A nanobody against a mycobacterial aminoglycoside phosphotransferase

The binder covers a largely helical surface of this Mycobacterium aminoglycoside phosphotransferase, where greasy side chains lie among charged ones beside a short loop. All structures here are computed, and every effect on binding is a judgment drawn from a predicted interface, not a measurement.

Target: MGVLERADDLAVRVFWFLGDHWLGHRSPTDEEVGELRAAAFQFSEEEAHGYDPLVARACDMATAVLELLSPLRTPDSVAKLKDASDAYQQARLR

Starting nanobody: QVQLVESGGGLVQAGGSLRLSCAASGYTRGIYEMGWFRQAPGKEREGVAAMLIHFGKPLYADSVKGRFTISRDKGKNTVYLQMDSLKPEDTATYYCAAAQPSPDGKEVEHWGQGTQVTVSS

A model of the two together, with the target as the first chain:
């Protein structure tokens, strides 16, 4: 799977995760969490620091996912993920 | 089998410093997060600091921000916790933990045996 396909896949998973979690007001299942984490793992630190701004925005989403799923997540972790998702969507439109 | 080796614990006076280290070995897949939890007698285990190794991002519990600094060794799955301005309430057993991806997308967590940190007044 190419990097753009991985980025779009992550963005779709984040979109539905945020929608189901916020709009549905329900806890994610272990399977949903595992799938989201796996999608985030498809990105690397090298890609995060690369020169492609769209890939960088995808890596911001991946980082925000892993932060949200960490035991050390902050109260703002959901908002950070939403902001990263919005930023990716804006970059993707260009 | 992933193995985690902690070191650097000990007895120190309040206001003092300690540096913990944790090295991961025996892994066949990349470690994406490493860090420390602590547990004091009669309390639940709590997260202290973590490094999102996959992206190089530190995370901290509010109670240690500004006093503790997590860092990593380049090219190794080794993290360090510099603990400055130690307080008696930092007294606990500190456990290194590491997380890695599994083939089915779930997380596999590994834990060290713990190292004692005692801060006397």
């Amino acid at each position: 799977m190419g990097v753009l396909e991985r980025a779009d896949d992550l963005a779709v998973r984040v979109f539905w995760f945020l929608g189901d979690h916020w709009l549905g007001h329900r806890s994610p299942t272990d399977e949903e969490v595992g799938e989201l984490r796996a999608a985030a793992f498809q990105f690397s630190e090298e890609e995060a620091h690369g020169y492609d701004p769209l890939v960088a925005r995808a890596c911001d989403m991946a980082t925000a996912v892993l932060e949200l799923l960490s035991p050390l997540r902050t109260p703002d972790s959901v908002a950070k993920l939403k902001d990263a998702s919005d930023a990716y969507q804006q970059a993707r439109l260009r | 089998q992933v193995q985690l080796v902690e070191s650097g614990g000990g007895l120190v006076q309040a206001g003092g410093s300690l540096r913990l280290s944790c090295a991961a070995s025996g892994y066949t897949r990349g470690i994406y997060e490493m860090g420390w939890f602590r547990q004091a007698p009669g309390k639940e285990r709590e997260g202290v600091a973590a490094m999102l190794i996959h992206f190089g991002k530190p995370l901290y519990a509010d109670s240690v921000k500004g006093r503790f600094t997590i860092s990593r060794d380049k090219g190794k799955n080794t993290v360090y916790l510099q603990m400055d301005s130690l307080k008696p309430e930092d007294t606990a057993t500190y456990y290194c933990a590491a997380a890695q991806p599994s083939p089915d997308g779930k997380e596999v967590e590994h834990w060290g045996q713990g190292t004692q940190v005692t801060v006397s007044s």

Numbering runs sequentially along each chain, without an antibody scheme. Every edit is to the binder, and each step is compared with the reference, the best design so far.

The first step changes Y to V at position 32, K to Y at 57 and A to R at 99. Y32, in CDR1, touches target F41 and hydrogen-bonds to R37. K57, in CDR2, pairs with target E67 but sits near K80, and A99, in CDR3, has no steady contact. Do these edits loosen the predicted hold? No, it becomes firmer, and all are kept. V32 retains target F41, Y57 meets T63, and R99 reaches P71 and the L69 backbone, despite nearby R37. Reaching the loop and easing repulsion from K80 may both help.

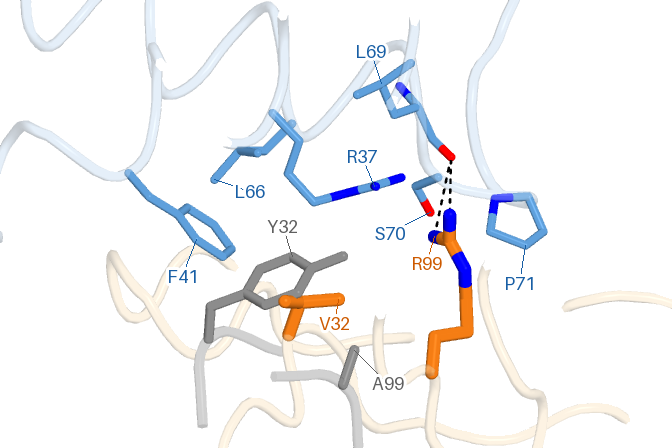
Y to V at 32 and A to R at 99 near target R37, F41 and P71, with old side chains gray, new ones orange and target residues blue. Here and below, any dashes link polar atoms that lie close in one sampled model; only those that persist from model to model count as bonds in the text.

Next come V to D at position 32, against target F41, and R to W at 99, against L69 and P71. Is affinity predicted to fall? Yes, sharply, and no reliable complex emerges. A carboxylate probably suits the phenyl ring poorly, though tryptophan's bulk may also matter.

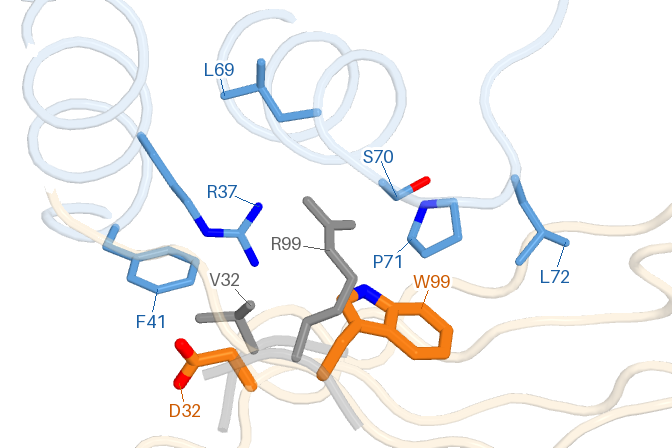
V to D at 32 and R to W at 99 near target F41 and P71.

This step makes F to Y at position 55, P to I at 101 and E to L at 107. F55 nestles among target F43, S44, A62, T63 and L66, P101 grazes R37, and E107 forms a salt bridge with R37. True or false: predicted binding changes little. False; it deteriorates greatly, with no convincing placement. Losing the charge pair is one plausible cause.

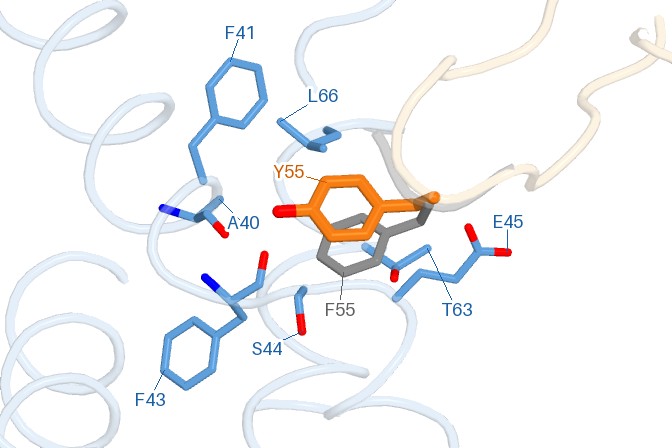
F to Y at 55, overlaid on the earlier pose, near target F43, T63 and L66.

Now take H to Y at position 54, F to Y at 55 and P to W at 101. H54 touches target F41 and bonds to the F43 backbone, F55 lies between F43 and L66, and P101 skims R37. Does the modelled hold weaken? Yes, greatly, and the binder's position becomes uncertain. Three larger side chains may crowd the interface.

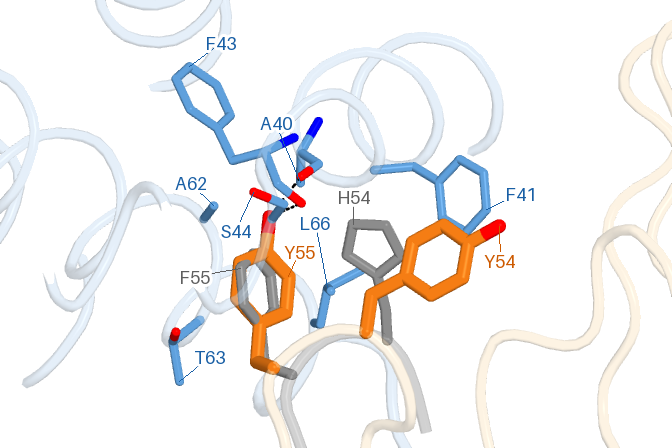
H to Y at 54 and F to Y at 55 near target F41, F43 and L66.

Consider V to W at position 32, R to L at 99 and P to I at 101, where the old residues touch target F41, the L69 to P71 stretch and, faintly, R37. Does predicted affinity drop? No, it seems to rise, and this becomes the reference. W32 spans target F41, L66, L69 and S70, L99 keeps P71, and I101 rests against R37 and F41. Covering more hydrophobic surface is the likely gain.

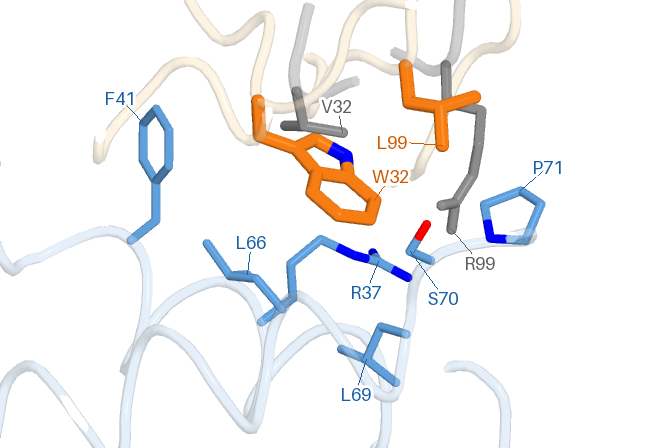
V to W at 32 and R to L at 99 near target F41, L66, L69 and P71.

The next edits are W to Y at position 32, E to Y at 33 and L to I at 59. W32 bridges target F41 and L69, E33 hydrogen-bonds to S70, and L59 touches E67 and L72. True or false: computed binding stays much the same. False; it is far worse, with no dependable pose. All three contacts are disturbed together, so the cause is unclear.

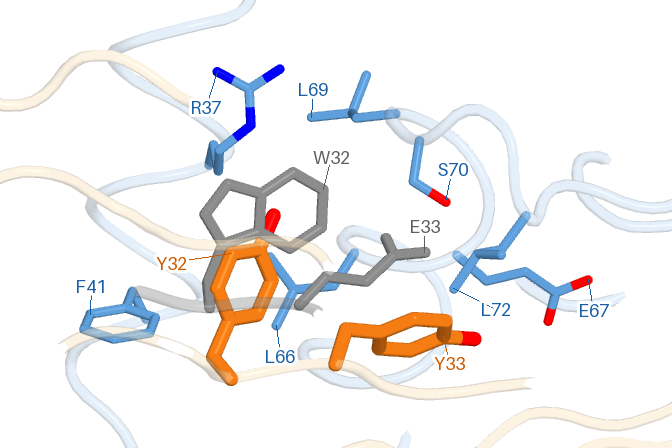
W to Y at 32 and E to Y at 33 near target F41, L69 and S70.

Here the edits are W to Y at position 32, F to V at 55 and L to E at 99, replacing contacts around target F41, T63 and P71, respectively. Is the predicted hold reduced? Yes, severely, and the binder finds no settled position. A smaller ring and an acid beside proline could each cost nonpolar contact.

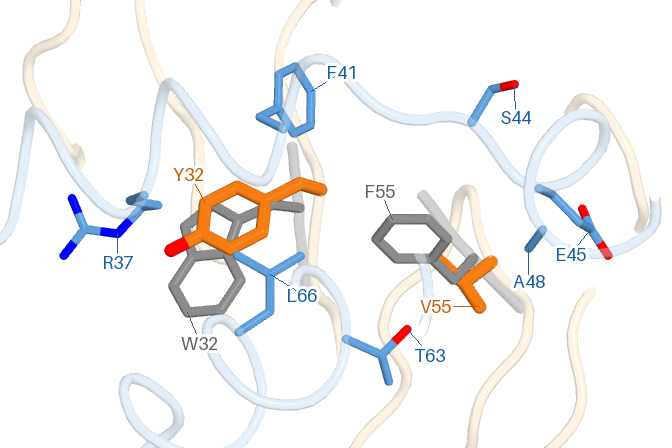
W to Y at 32 and F to V at 55, overlaid on the earlier pose, near target F41, T63 and L66.

What about E to L at position 107 alone, where glutamate pairs with target R37: does expected affinity decrease? Yes, steeply, leaving no trustworthy complex. Leucine offers neither charge nor hydrogen bonds, which suggests that R37 needs a polar partner here.

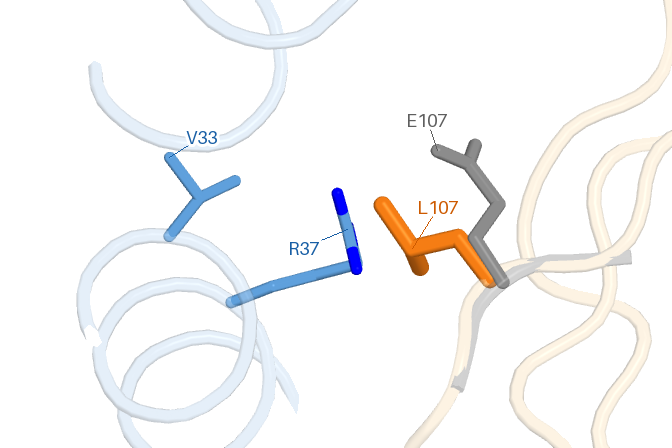
E to L at 107, overlaid on the earlier pose, near target V33 and R37.

This step combines W to Y at position 32, A to K at 50 and L to T at 59. W32 covers the target's F41 patch, A50 brushes L72, and L59 meets E67 and L72. True or false: modelled binding hardly moves. False; it worsens greatly, and the pose is unreliable. More polar neighbors may suit L72 poorly.

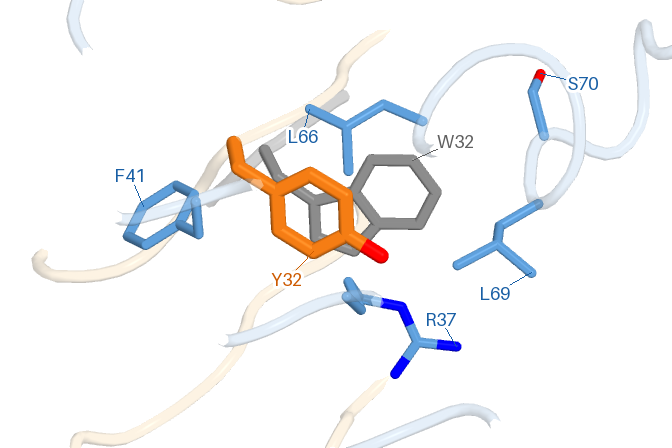
W to Y at 32, overlaid on the earlier pose, near target F41, L66 and L69.

Take A to K at position 50, at the edge of target L72, with L to G at 52, which lies against L66 and E67. Does the computed hold slacken? Yes, drastically, with no credible docking. Glycine probably leaves a gap, and lysine may crowd the loop.

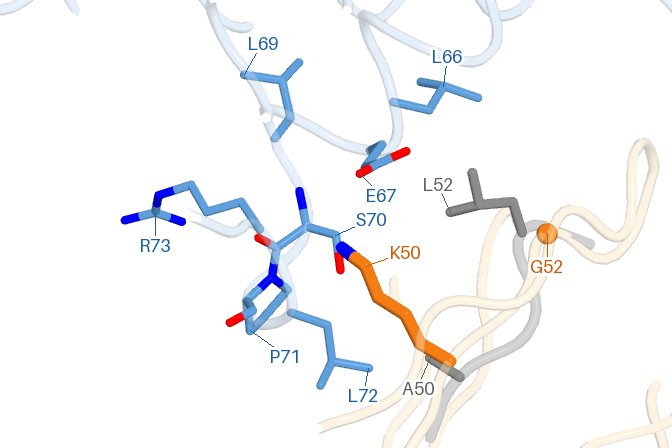
A to K at 50 and L to G at 52, overlaid on the earlier pose, near target L66, E67 and L72.

Now come F to Y at position 55, I to T at 101 and E to Q at 107. F55 sits between target F43 and L66, I101 touches R37 and F41, and E107 pairs with R37. Is affinity expected to decline? Yes, it seems to, though a pose survives. Y55 bonds to the backbone of target A40 and F43, but T101 and Q107 only skim R37. The lost packing and salt bridge probably outweigh the new bonds.

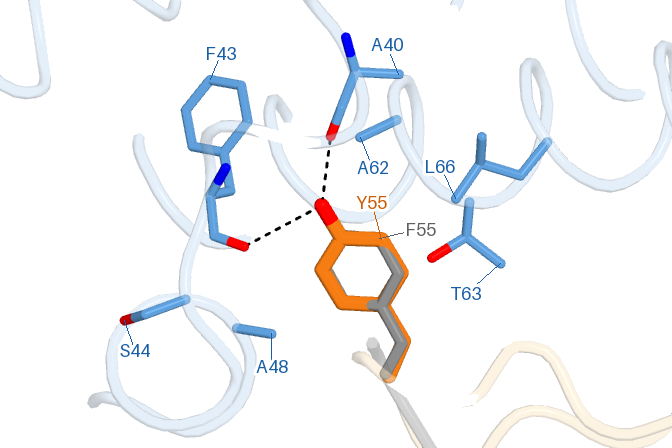
F to Y at 55 near target A40, F43 and T63.

The following step makes I to V at position 31, L to I at 52 and E to W at 107. I31 has no steady contact, L52 meets target L66 and E67, and E107 pairs with R37. True or false: predicted binding is largely unchanged. False; it falls far, without a believable complex. Removing the partner of R37 is again a likely cause.

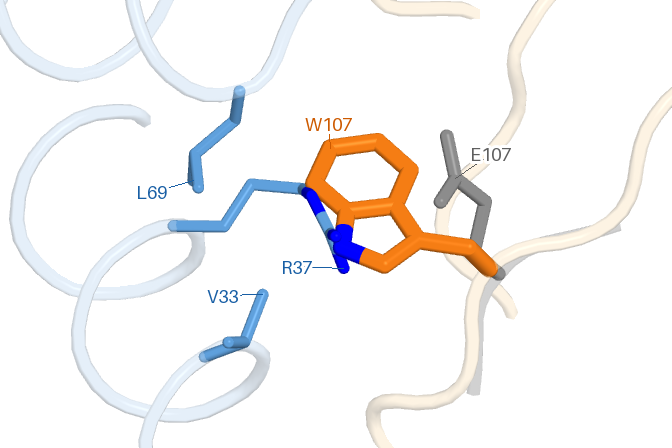
E to W at 107, overlaid on the earlier pose, near target R37 and L69.

Next are F to V at position 55, D to G at 104 and G to N at 105. F55 touches target F43, S44, A62, T63 and L66, while the two CDR3 residues make no lasting contact. Does the predicted hold suffer? No, it firms up, and all three carry forward. V55 only grazes target S44 and T63, G104 stays free, and N105 reaches G34 and A38. Binder H54 gains target E45 but loses its F43 bond, Y57 bonds to E67, and binder R72 loses its salt bridge to E45. The new CDR3 foothold may offset these losses.

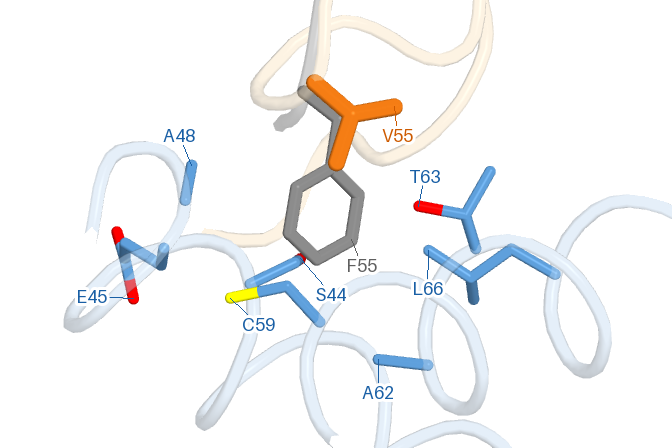
F to V at 55 near target S44, T63 and L66.

Consider W to Y at position 32, V to I at 55 and L to I at 99. W32 now reaches target R37 as well as the F41 patch, V55 brushes S44 and T63, and L99 touches P71. Is modelled affinity lower? Yes, much lower, with no firm placement. Every variant replacing W32 with tyrosine has fared badly, but that edit is never isolated, and the starting design docks with Y32.

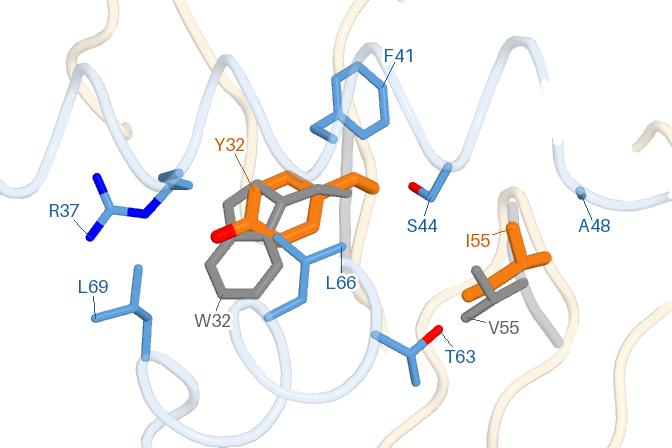
W to Y at 32 and V to I at 55 near target F41, T63 and L69.

This step is just G to N at position 30, in CDR1, where glycine hardly reaches target F41. True or false: computed binding changes very little. False; it improves, and N30 joins the reference. Asparagine lies against F41, probably covering more of the ring.

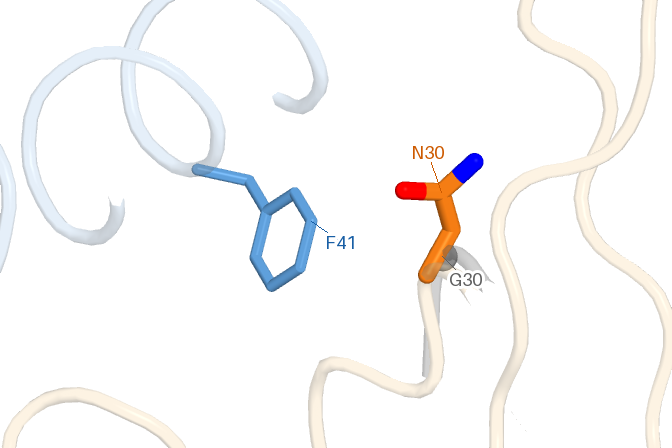
G to N at 30 beside target F41.

Does L to K at position 59, where leucine touches target E67 and L72, reduce the predicted hold? Yes, greatly, and no clear pose remains. Although E67 offers an opposite charge, leucine's nonpolar fit against L72 appears to matter more.

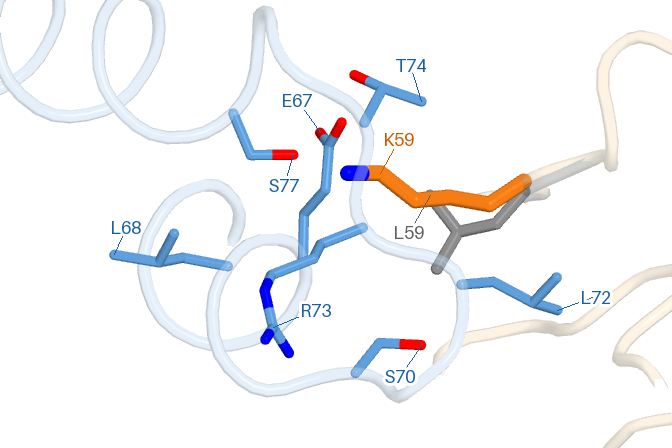
L to K at 59, overlaid on the earlier pose, near target E67, S70 and L72.

Now combine L to I at position 52, Y to L at 57 and L to K at 59. L52 meets target L66 and E67, Y57 touches T63 and bonds to E67, and L59 meets E67 and L72. Does predicted affinity decrease? Yes, markedly, although the binder docks. I52 keeps its partners, L57 merely touches target E67, and K59 contacts S70 and L72 without pairing with E67. Binder W32 loses target L69 and framework F37 loses P71, suggesting a poorer seat on the loop.

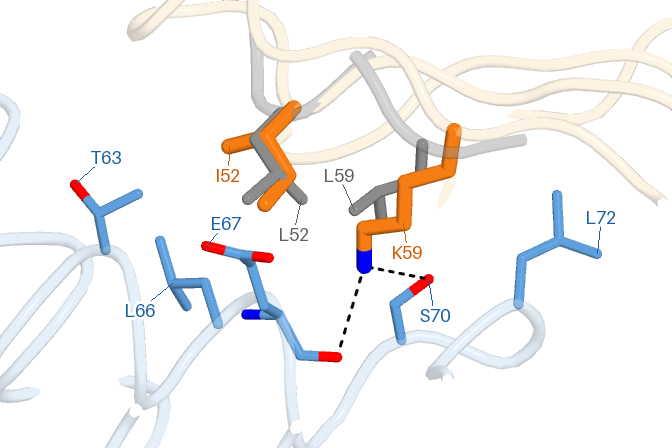
L to I at 52 and L to K at 59 near target L66, E67 and L72.

Take G to N at position 56, which has no steady contact, and L to R at 99, against target P71. True or false: expected binding barely shifts. False; it improves, giving a new reference. N56 remains free, R99 keeps P71, and W32 loses target S70. These contacts do not explain the gain.

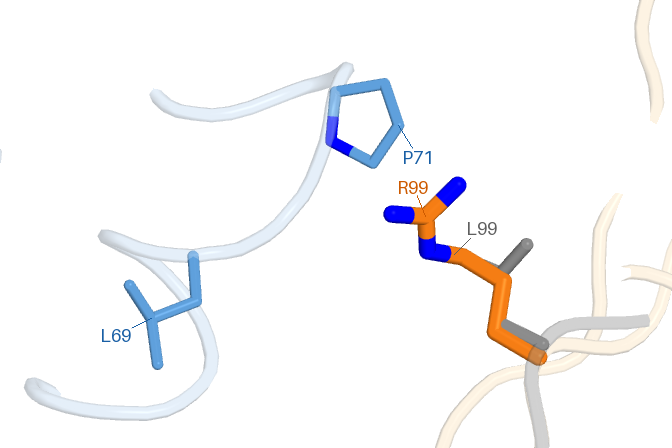
L to R at 99 near target L69 and P71.

Another step makes H to A at position 54, L to N at 59 and R to H at 99. H54 touches target F41, S44 and E45, L59 meets E67 and L72, and R99 meets P71. Does the modelled hold weaken? Yes, it is reduced. A54 and H99 keep their partners, but N59 loses target L72, a plausible cost even though binder A50 picks it up.

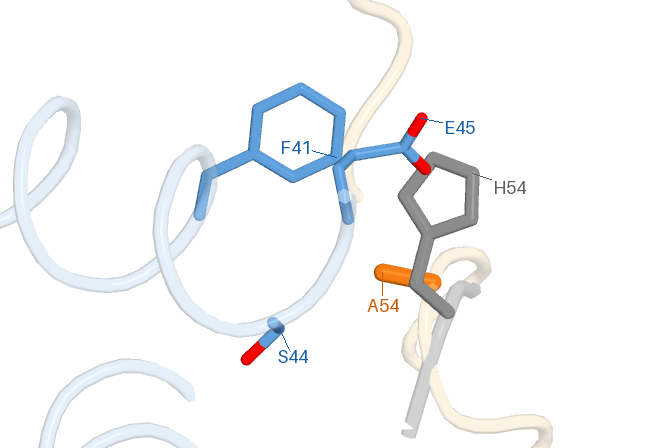
H to A at 54 near target F41, S44 and E45.

The best design is therefore the reference carrying N56 and R99. It is predicted to bind far better than the start, with a confidently modelled interface.

Final nanobody: QVQLVESGGGLVQAGGSLRLSCAASGYTRNIWEMGWFRQAPGKEREGVAAMLIHVNYPLYADSVKGRFTISRDKGKNTVYLQMDSLKPEDTATYYCAARQISPGNKEVEHWGQGTQVTVSS

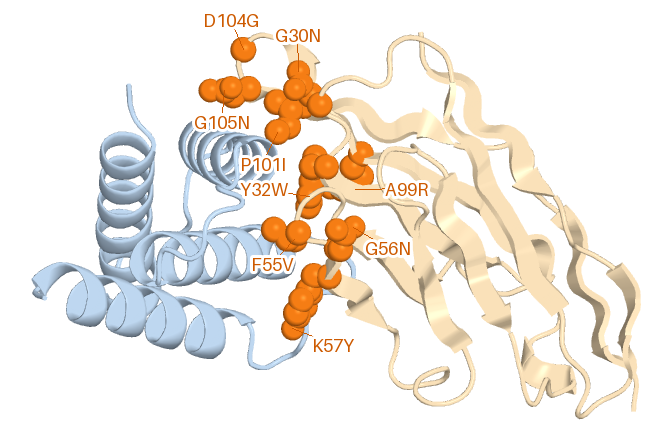
The final complex, with the target pale blue, the binder pale orange and side chains that differ from the start as orange spheres.

The predictions favor broad coverage of target F41, L66 and L69, with tryptophan at binder position 32, leucine at 52, and N30, H54 and I101 around F41. They favor glutamate at 107 for target R37 and leucine at 59 for L72. Arginine or leucine at 99 suits target P71, while Y57 against T63 and N105 against G34 and A38 arrive in improving combinations. Position 55 need not be aromatic. The clearest things to avoid are leucine at 107 and lysine at 59, each predicted to be damaging alone. Combined edits also caution against replacing W32, stripping position 52 to glycine or putting lysine at 50.